# Fitting a minibinder to a Pseudomonadaceae partitioning protein

The site on this partitioning protein from Pseudomonadaceae is chemically mixed. Its strands, loops and helix set hydrophobic side chains beside charged and polar ones, so a binder has to cover greasy surface without stripping polar groups of water and leaving them unpaired. The binder here is a 64-residue miniprotein with both strands and helices.

Target sequence: MNTAAFASVAAYLLAMAVTAPEPVGLTVGVTTIVDVQQHYTIIDRIGTSYTGGPVLNLSEWEINIDGVTDIQLAFNAEGILDVATVKADKLHLDEVLNGLSNQLQISADQSSLGFENVTFMSGTIEVVVESHPLDPQFTVNYISAGFKHARIQAQRQYA

Starting binder: GRIVAYEYRLGPFLDIYFFYDEDEDPDVFREKYFDELKENYPDYFKDDEEIDLFLDYILERLRN

The predicted pose of the binder on its target:
């Protein structure tokens, strides 16, 4: 249990989308791996991102926001955060979607049959909210333009 | 027949592409992709029911 019980999942996820407020400090395109190493507990290195840096899993205990269940970060070769992936309790999904819709432009909505898949744009950053009907959690992905380009190039190798 | 493609973003790392022949029986499409999803994406689909629901969703998107 953390003392940030008044800090909500929706407020956190909205802040990450528009400009992360202090002290949470995870801003795609800005936050460095050194920043993360200094302020968070890394529990696992999962792999290497398409842009050449590590993919890390953070301890949700250090995030200190009730309802956030997983955070994964992908960095480029320069150590800049390219992707942040946050999983949260689906209880908060509607509030997050409403909050993002009030502040950001929807660029795509592929929601139907109990699946949510909504893409918002914050400048050059894509914010993708994804929910599956049987999963008690949902996911928000914060994706830089640089990672987006690298992913397209990597996927051409599958053809 | 004419091939229709649908792109789905699966997490931050990969877009999955579904290719559907408009003349093909949807059950053939389901059987083909069920095995692929189960074998190649176990971290995203916990059980057969999730895969079945997801393929219902994909087929609905392909028709619209």

All structures and binding effects here are inferred by computation, not observed. Each mutant carries one or more swaps and is compared with the template, meaning the best design up to that point.

## The binder's second helix and the target's loops

The first mutant carries E50M in the binder's second helix. The starting design has no reliable bound position, so the glutamate has no contacts to describe. With E50M, the predicted association with the target improves greatly, and this mutant becomes the template. M50 lies against target H132 and L134 and has a backbone hydrogen bond with H132. A flexible, uncharged side chain probably suits these ring and aliphatic surfaces better than a carboxylate, which is costly to remove from water.

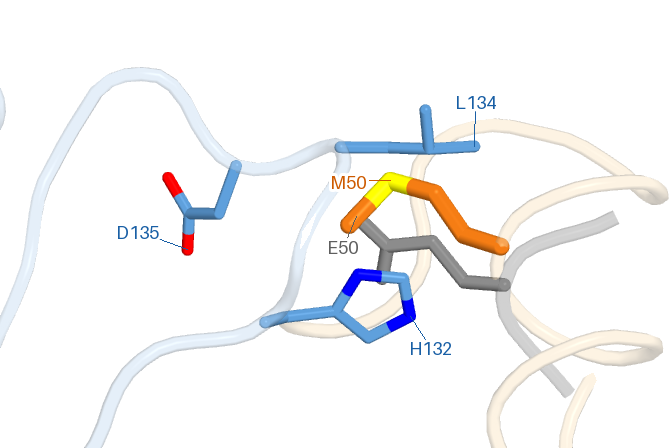
E50M beside target H132, L134 and D135, with the old side chain gray, the new one orange and target residues blue. The close-ups each come from a single predicted structure, whose polar contacts are dashed; the text goes by what most predictions agree on, which may be fewer bonds.

Farther along the helix, Y57F removes the hydroxyl from a tyrosine that rests on target F115 and hydrogen bonds to the backbone of target Q110. Following this swap, the modelled complex is less stable. The ring still meets F115, but the hydrogen bond is gone, and binder F13 loses touch with target A74. The hydroxyl appears to help fix the helix in place.

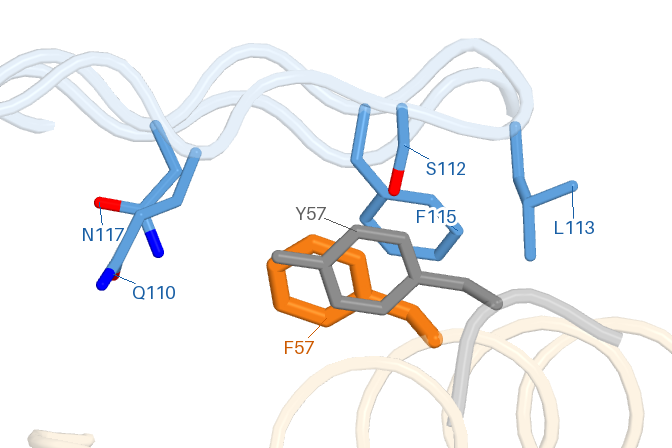
Y57F among target Q110, F115 and N117.

E49F puts an aromatic ring in place of a helix glutamate that leans on target L134. The model says E49F weakens the interface severely, leaving no dependable bound arrangement. The contacts offer no explanation, but a neighboring leucine evidently does not guarantee that a hydrophobic swap will help.

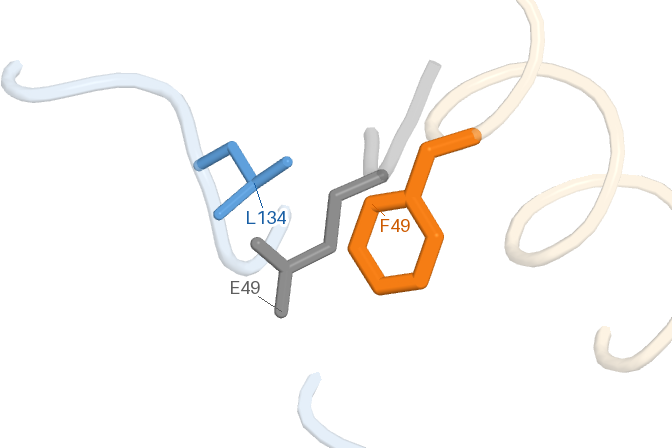
E49F next to target L134.

## The binder's strands and helix along the rim of the site

The next mutant combines Y17P, in the second strand where tyrosine contacts target Q155, with M50E, where methionine covers target H132 and L134. With this pair, predicted binding suffers. P17 has no lasting contact and binder F13 leaves target A74, while E50 keeps the methionine's partners. Proline may disturb the strand, since it lacks a backbone NH, but the return to glutamate could account for the loss by itself.

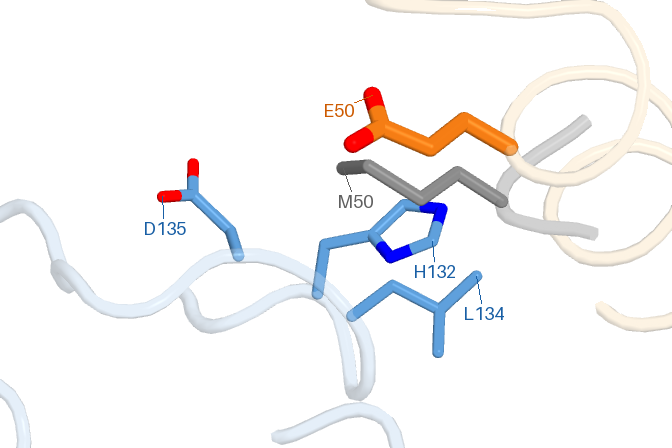
The M50E swap beside target H132, L134 and D135.

D15S replaces a second-strand aspartate that forms a salt bridge with target R151. With D15S, the binder is predicted to grip the target worse. Serine only grazes target Y50 and R151, and binder F13 again loses target A74. The likely cost is giving up a charge pair with little in return.

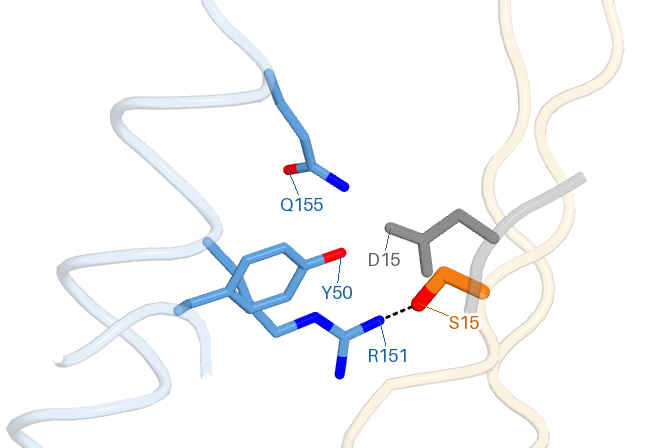
D15S near target Y50, R151 and Q155.

R61N shortens an arginine near the end of the second helix that lies along target Q110. The computed call for R61N is that binding is flat, so the template stays. Asparagine hardly reaches Q110, and binder E60 loses its hydrogen bond to target S112. Neither contact seems decisive in this setting.

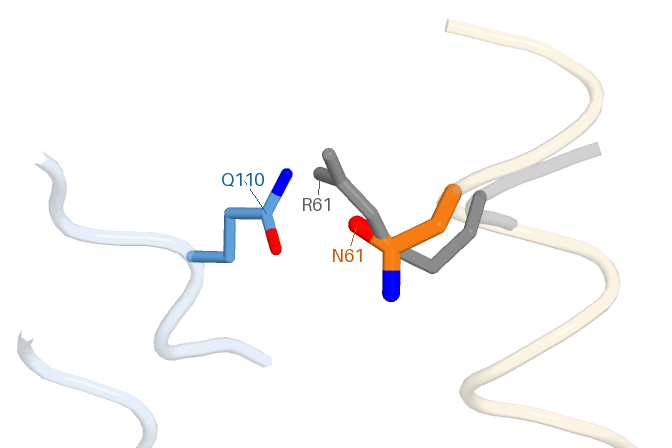
R61N beside target Q110.

D15L and Y17W together replace the aspartate paired with target R151 and the tyrosine against target Q155. With both swaps, the modelled association seems to hold, and neither is carried forward. L15 lies against target Y50 and R151, with a backbone hydrogen bond to Y50, and W17 still meets Q155. Binder F13 trades target A74 for I46 and binder F19 reaches target Y158, while binder E7 loses its hydrogen bond to Q155 and binder R9 its packing with R151. New nonpolar contact may offset the lost polar pairings.

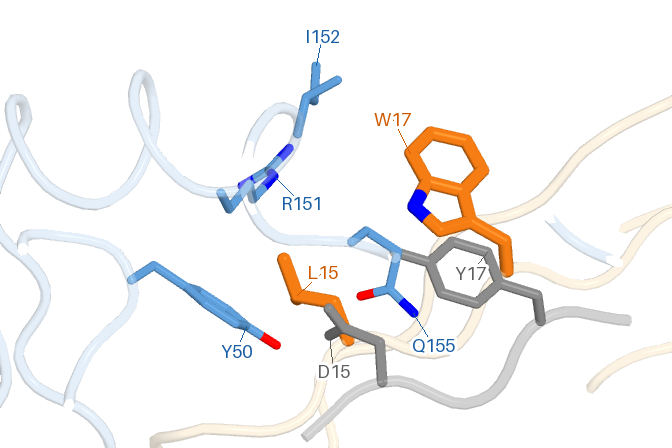
D15L and Y17W with target Y50, R151, I152 and Q155.

## The loop between the binder's strands, and the contacts on either side

F13T changes a binder loop residue whose ring sits on target V55 and A74. Following F13T, the complex is predicted to be about equally stable, and the template is unchanged. Threonine keeps V55, while binder P12 gains target T85 and binder D15 gains target Y50. The large ring looks dispensable, perhaps because its neighbors settle closer without it.

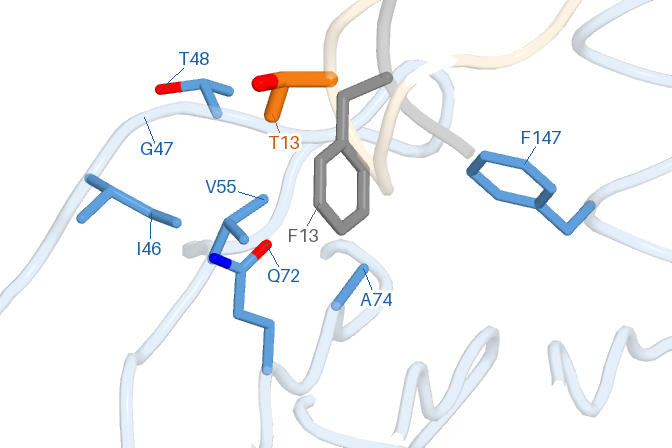
F13T among target residues including V55, A74 and F147.

E7L removes a first-strand glutamate that hydrogen bonds to target Q155, and comes with M50E at the methionine on target H132 and L134. The model says this pair weakens the interface greatly, and it finds no convincing placement for the binder. The starting design, also with E50, has the same trouble, so little can be concluded about E7L.

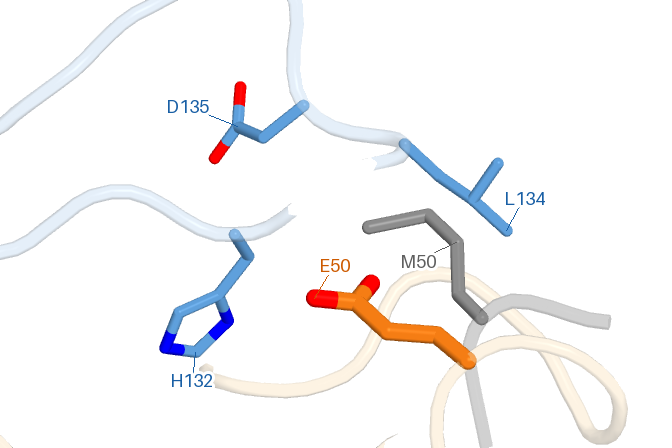
The M50E swap of this pair, with target H132, L134 and D135.

Y57D replaces the helix tyrosine that touches target F115 and bonds to the backbone of target Q110. On the matter of Y57D, predicted binding suffers badly, and the binder no longer docks in a trustworthy way. Aspartate probably can neither cover F115 nor reach Q110. The milder loss with phenylalanine suggests that ring and hydroxyl each contribute.

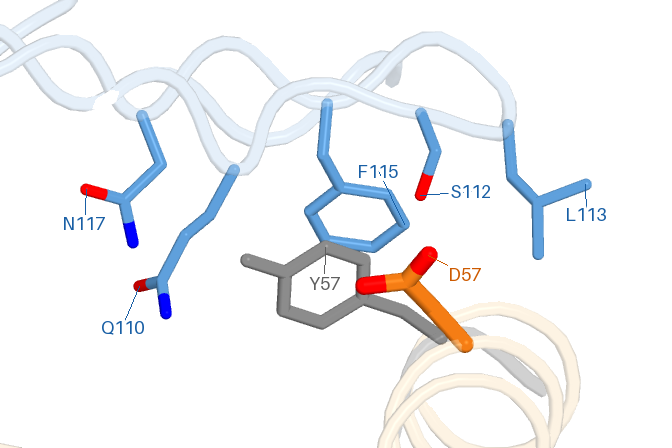
Y57D laid onto the template's pose, near target Q110, F115 and N117.

D15R reverses the charge facing target R151, while E60D shortens a helix glutamate that hydrogen bonds to target S112 and touches target L113. With these swaps, the binder is expected to grip worse. D60 keeps both partners. R15 gains a backbone hydrogen bond with target Q155 but puts its positive charge against R151. Binder R9 shifts from R151 to target T119, and binder E7 loses its bond to Q155. Repulsion is a plausible cause, though neither swap is tested alone.

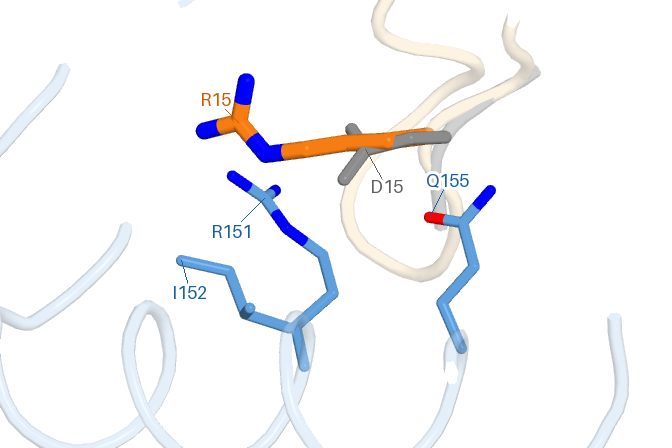
D15R near target R151, I152 and Q155, with the old binder laid onto the new pose.

F13S puts a small polar residue in place of the loop ring on target V55 and A74. The call for F13S is that predicted binding is up, and the swap joins E50M in the template. Serine takes different partners, nestling against target S49, Y50 and F147 and hydrogen bonding to the Y50 backbone. Binder P12 gains target Q72, and binder E7 settles against target R151 and Q155. Serine may fit a polar niche that is too tight for phenylalanine or branched threonine.

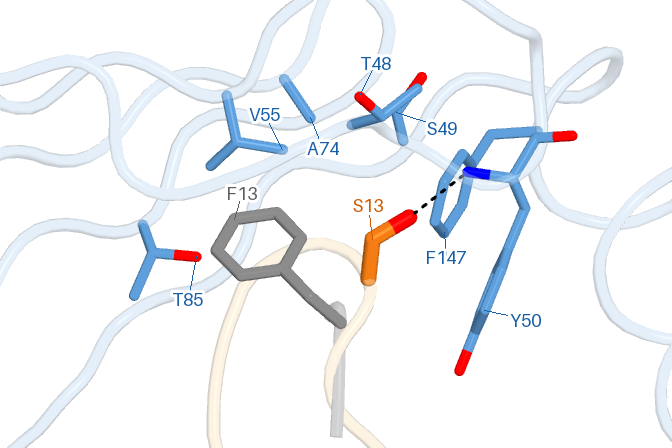
F13S among target S49, Y50, V55, A74 and F147.

## Helix packing and the binder's paired strands

M50Y enlarges the methionine, which in this template touches target H132, L134 and D135 and retains its backbone hydrogen bond with H132. With M50Y, the computed association deteriorates sharply, and no credible complex emerges. A rigid ring may adapt to this target loop less readily than methionine does.

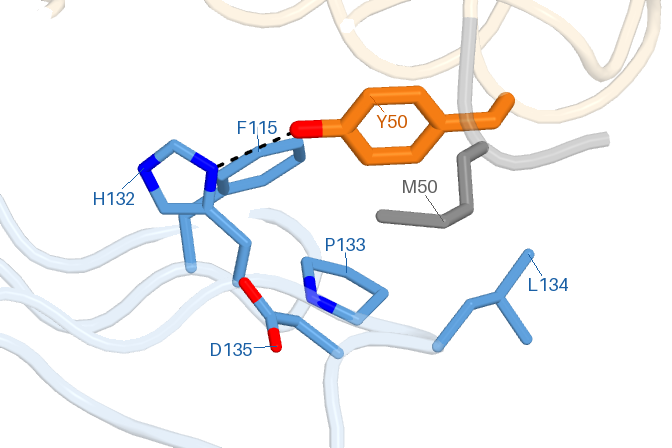
M50Y beside target H132, P133, L134 and D135.

G11S adds a side chain to a first-strand glycine that just brushes target T85. Following G11S, the predicted complex is less stable. S11 finds no consistent partner. Binder Y8 gains a hydrogen bond to target E130, but binder S13 loses target S49 and its bond to the target Y50 backbone, and binder E7 loses its bond to target Q155. Glycine probably permits a backbone shape that positions the adjoining loop.

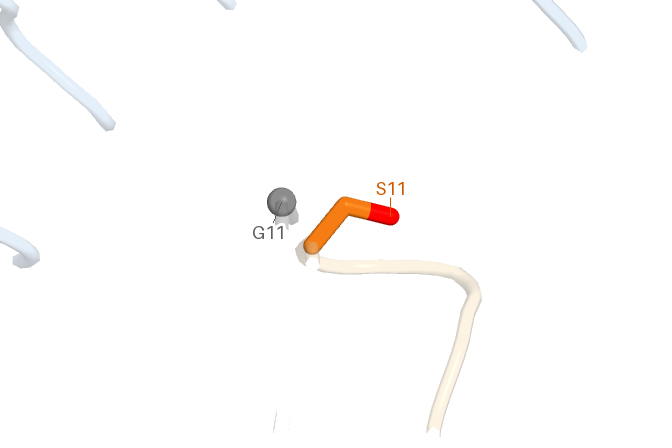
G11S, with no target residue close enough to be drawn.

F54L changes a second-helix phenylalanine that rests against target F115. The model says F54L strengthens the interface, and the swap enters the template. Leucine keeps the F115 contact, while binder Y6 gains a hydrogen bond to target N117 and binder E7 loses its packing with target Q155. The smaller hydrophobe may let the helix seat more comfortably, although the local contacts do not explain the gain.

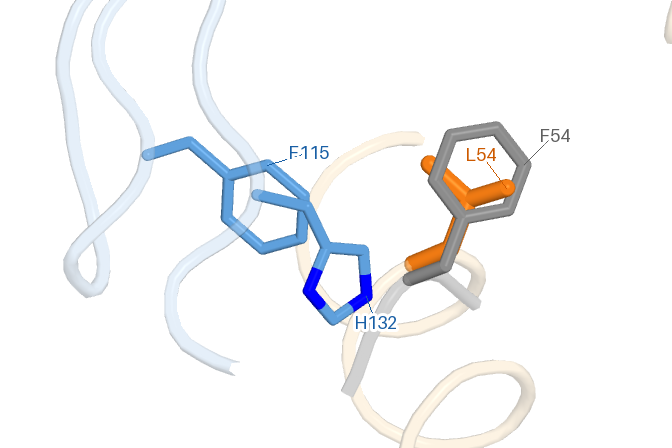
F54L with target F115 and H132.

L14F and Y17S both alter the second strand, where leucine skims target Y50 and tyrosine lies on target Q155. With this pair, predicted binding improves, and both swaps are kept. F14 and S17 make only faint contact with those same partners. Elsewhere, binder S13 gains a hydrogen bond to target S49, and binder E7 regains packing with Q155 and exchanges its salt bridge with target R151 for a backbone hydrogen bond. The benefit looks indirect and cannot be assigned to either swap.

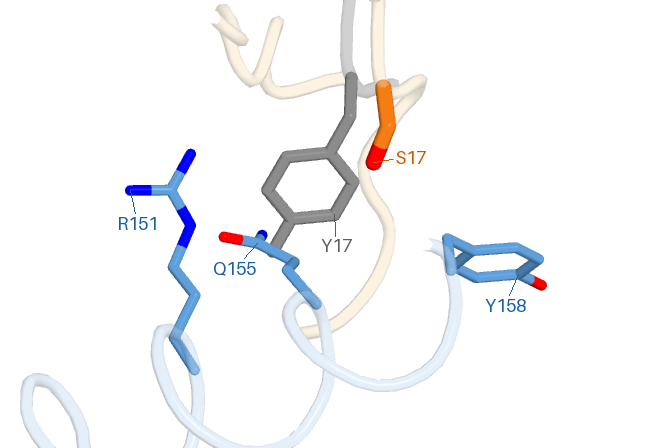
The Y17S swap near target R151, Q155 and Y158.

## Opposite sides of the interface

E7D shortens the glutamate that touches target Q155 and has a backbone hydrogen bond with target R151. It comes with Y57F, at the tyrosine that rests on target F115 and now bonds to both target N117 and the Q110 backbone. With these swaps, the binder is predicted to grip far worse, and its position becomes uncertain. Losing the hydroxyl probably contributes, as it did on an earlier template, but the share due to E7D is unknown.

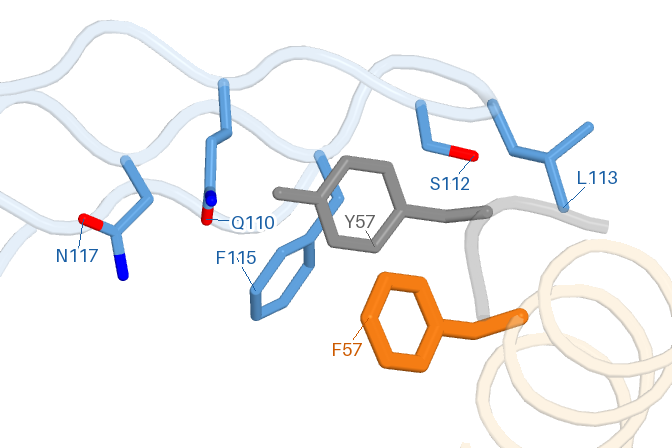
The Y57F swap of this pair, among target Q110, F115 and N117.

S13F and M50Y put rings in place of the serine held by target S49, Y50 and F147 and the methionine on target H132 and L134. The modelled call for this pair is that binding is far down. F13 moves to target I46 and V55, without the serine's hydrogen bonds. Binder P12 also meets V55, and binder E7 loses its backbone bond with target R151. The new tyrosine keeps the methionine's contacts and adds packing and a hydrogen bond with target D135. Earlier single swaps disfavor both rings, so both may contribute despite the added contacts.

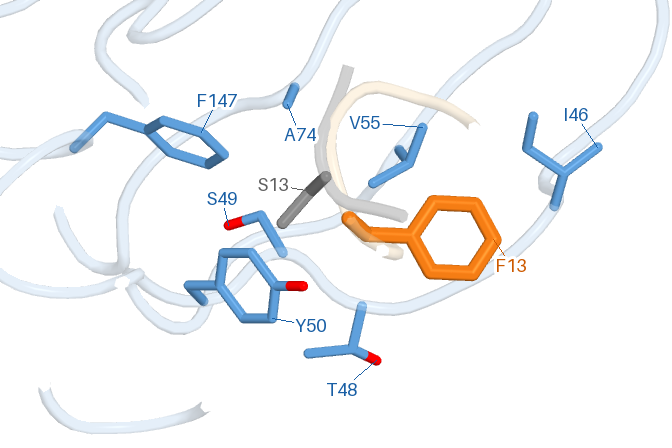
The S13F swap among target I46, S49, Y50, V55 and F147.

## The whole interface

The best design carries F13S, L14F, Y17S, E50M and F54L. It is predicted to bind far better than the start, and its interface is modelled with confidence.

Its sequence: GRIVAYEYRLGPSFDISFFYDEDEDPDVFREKYFDELKENYPDYFKDDEMIDLLLDYILERLRN

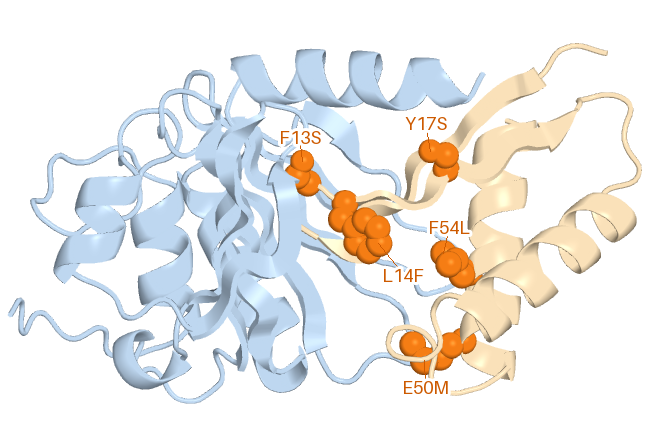
The final complex, with the target pale blue, the binder pale orange and side chains that differ from the start as orange spheres.

On the binder's second helix, the predictions favor aliphatic side chains against the patch formed by target F115, H132 and L134. That means methionine at 50 and leucine at 54, alongside the untested L53. Position 57 is best served by tyrosine, whose ring covers F115 while its hydroxyl can reach target N117 and the Q110 backbone. Glutamate is preferred to phenylalanine at 49, and position 61 tolerates asparagine.

Around the binder's loop, they favor glycine at 11 and serine at 13, which hydrogen bonds to target S49 and the target Y50 backbone. Between them, the untested P12 sits on target Q72, A74, V83 and T85. Aspartate at binder position 15 complements target R151, although leucine is tolerated in company with Y17W. Binder E7 meets target R151 and Q155 and binder R9 pairs with target E130, but neither is tested alone. F14 and S17 are supported only as a pair.

The predictions argue against glutamate or tyrosine at binder position 50, phenylalanine or aspartate at 57, and serine at 11 or 15, and probably against a positive charge at 15. Overall, they favor moderately sized hydrophobes on the target's nonpolar patch and well-placed hydroxyls beside its exposed backbone.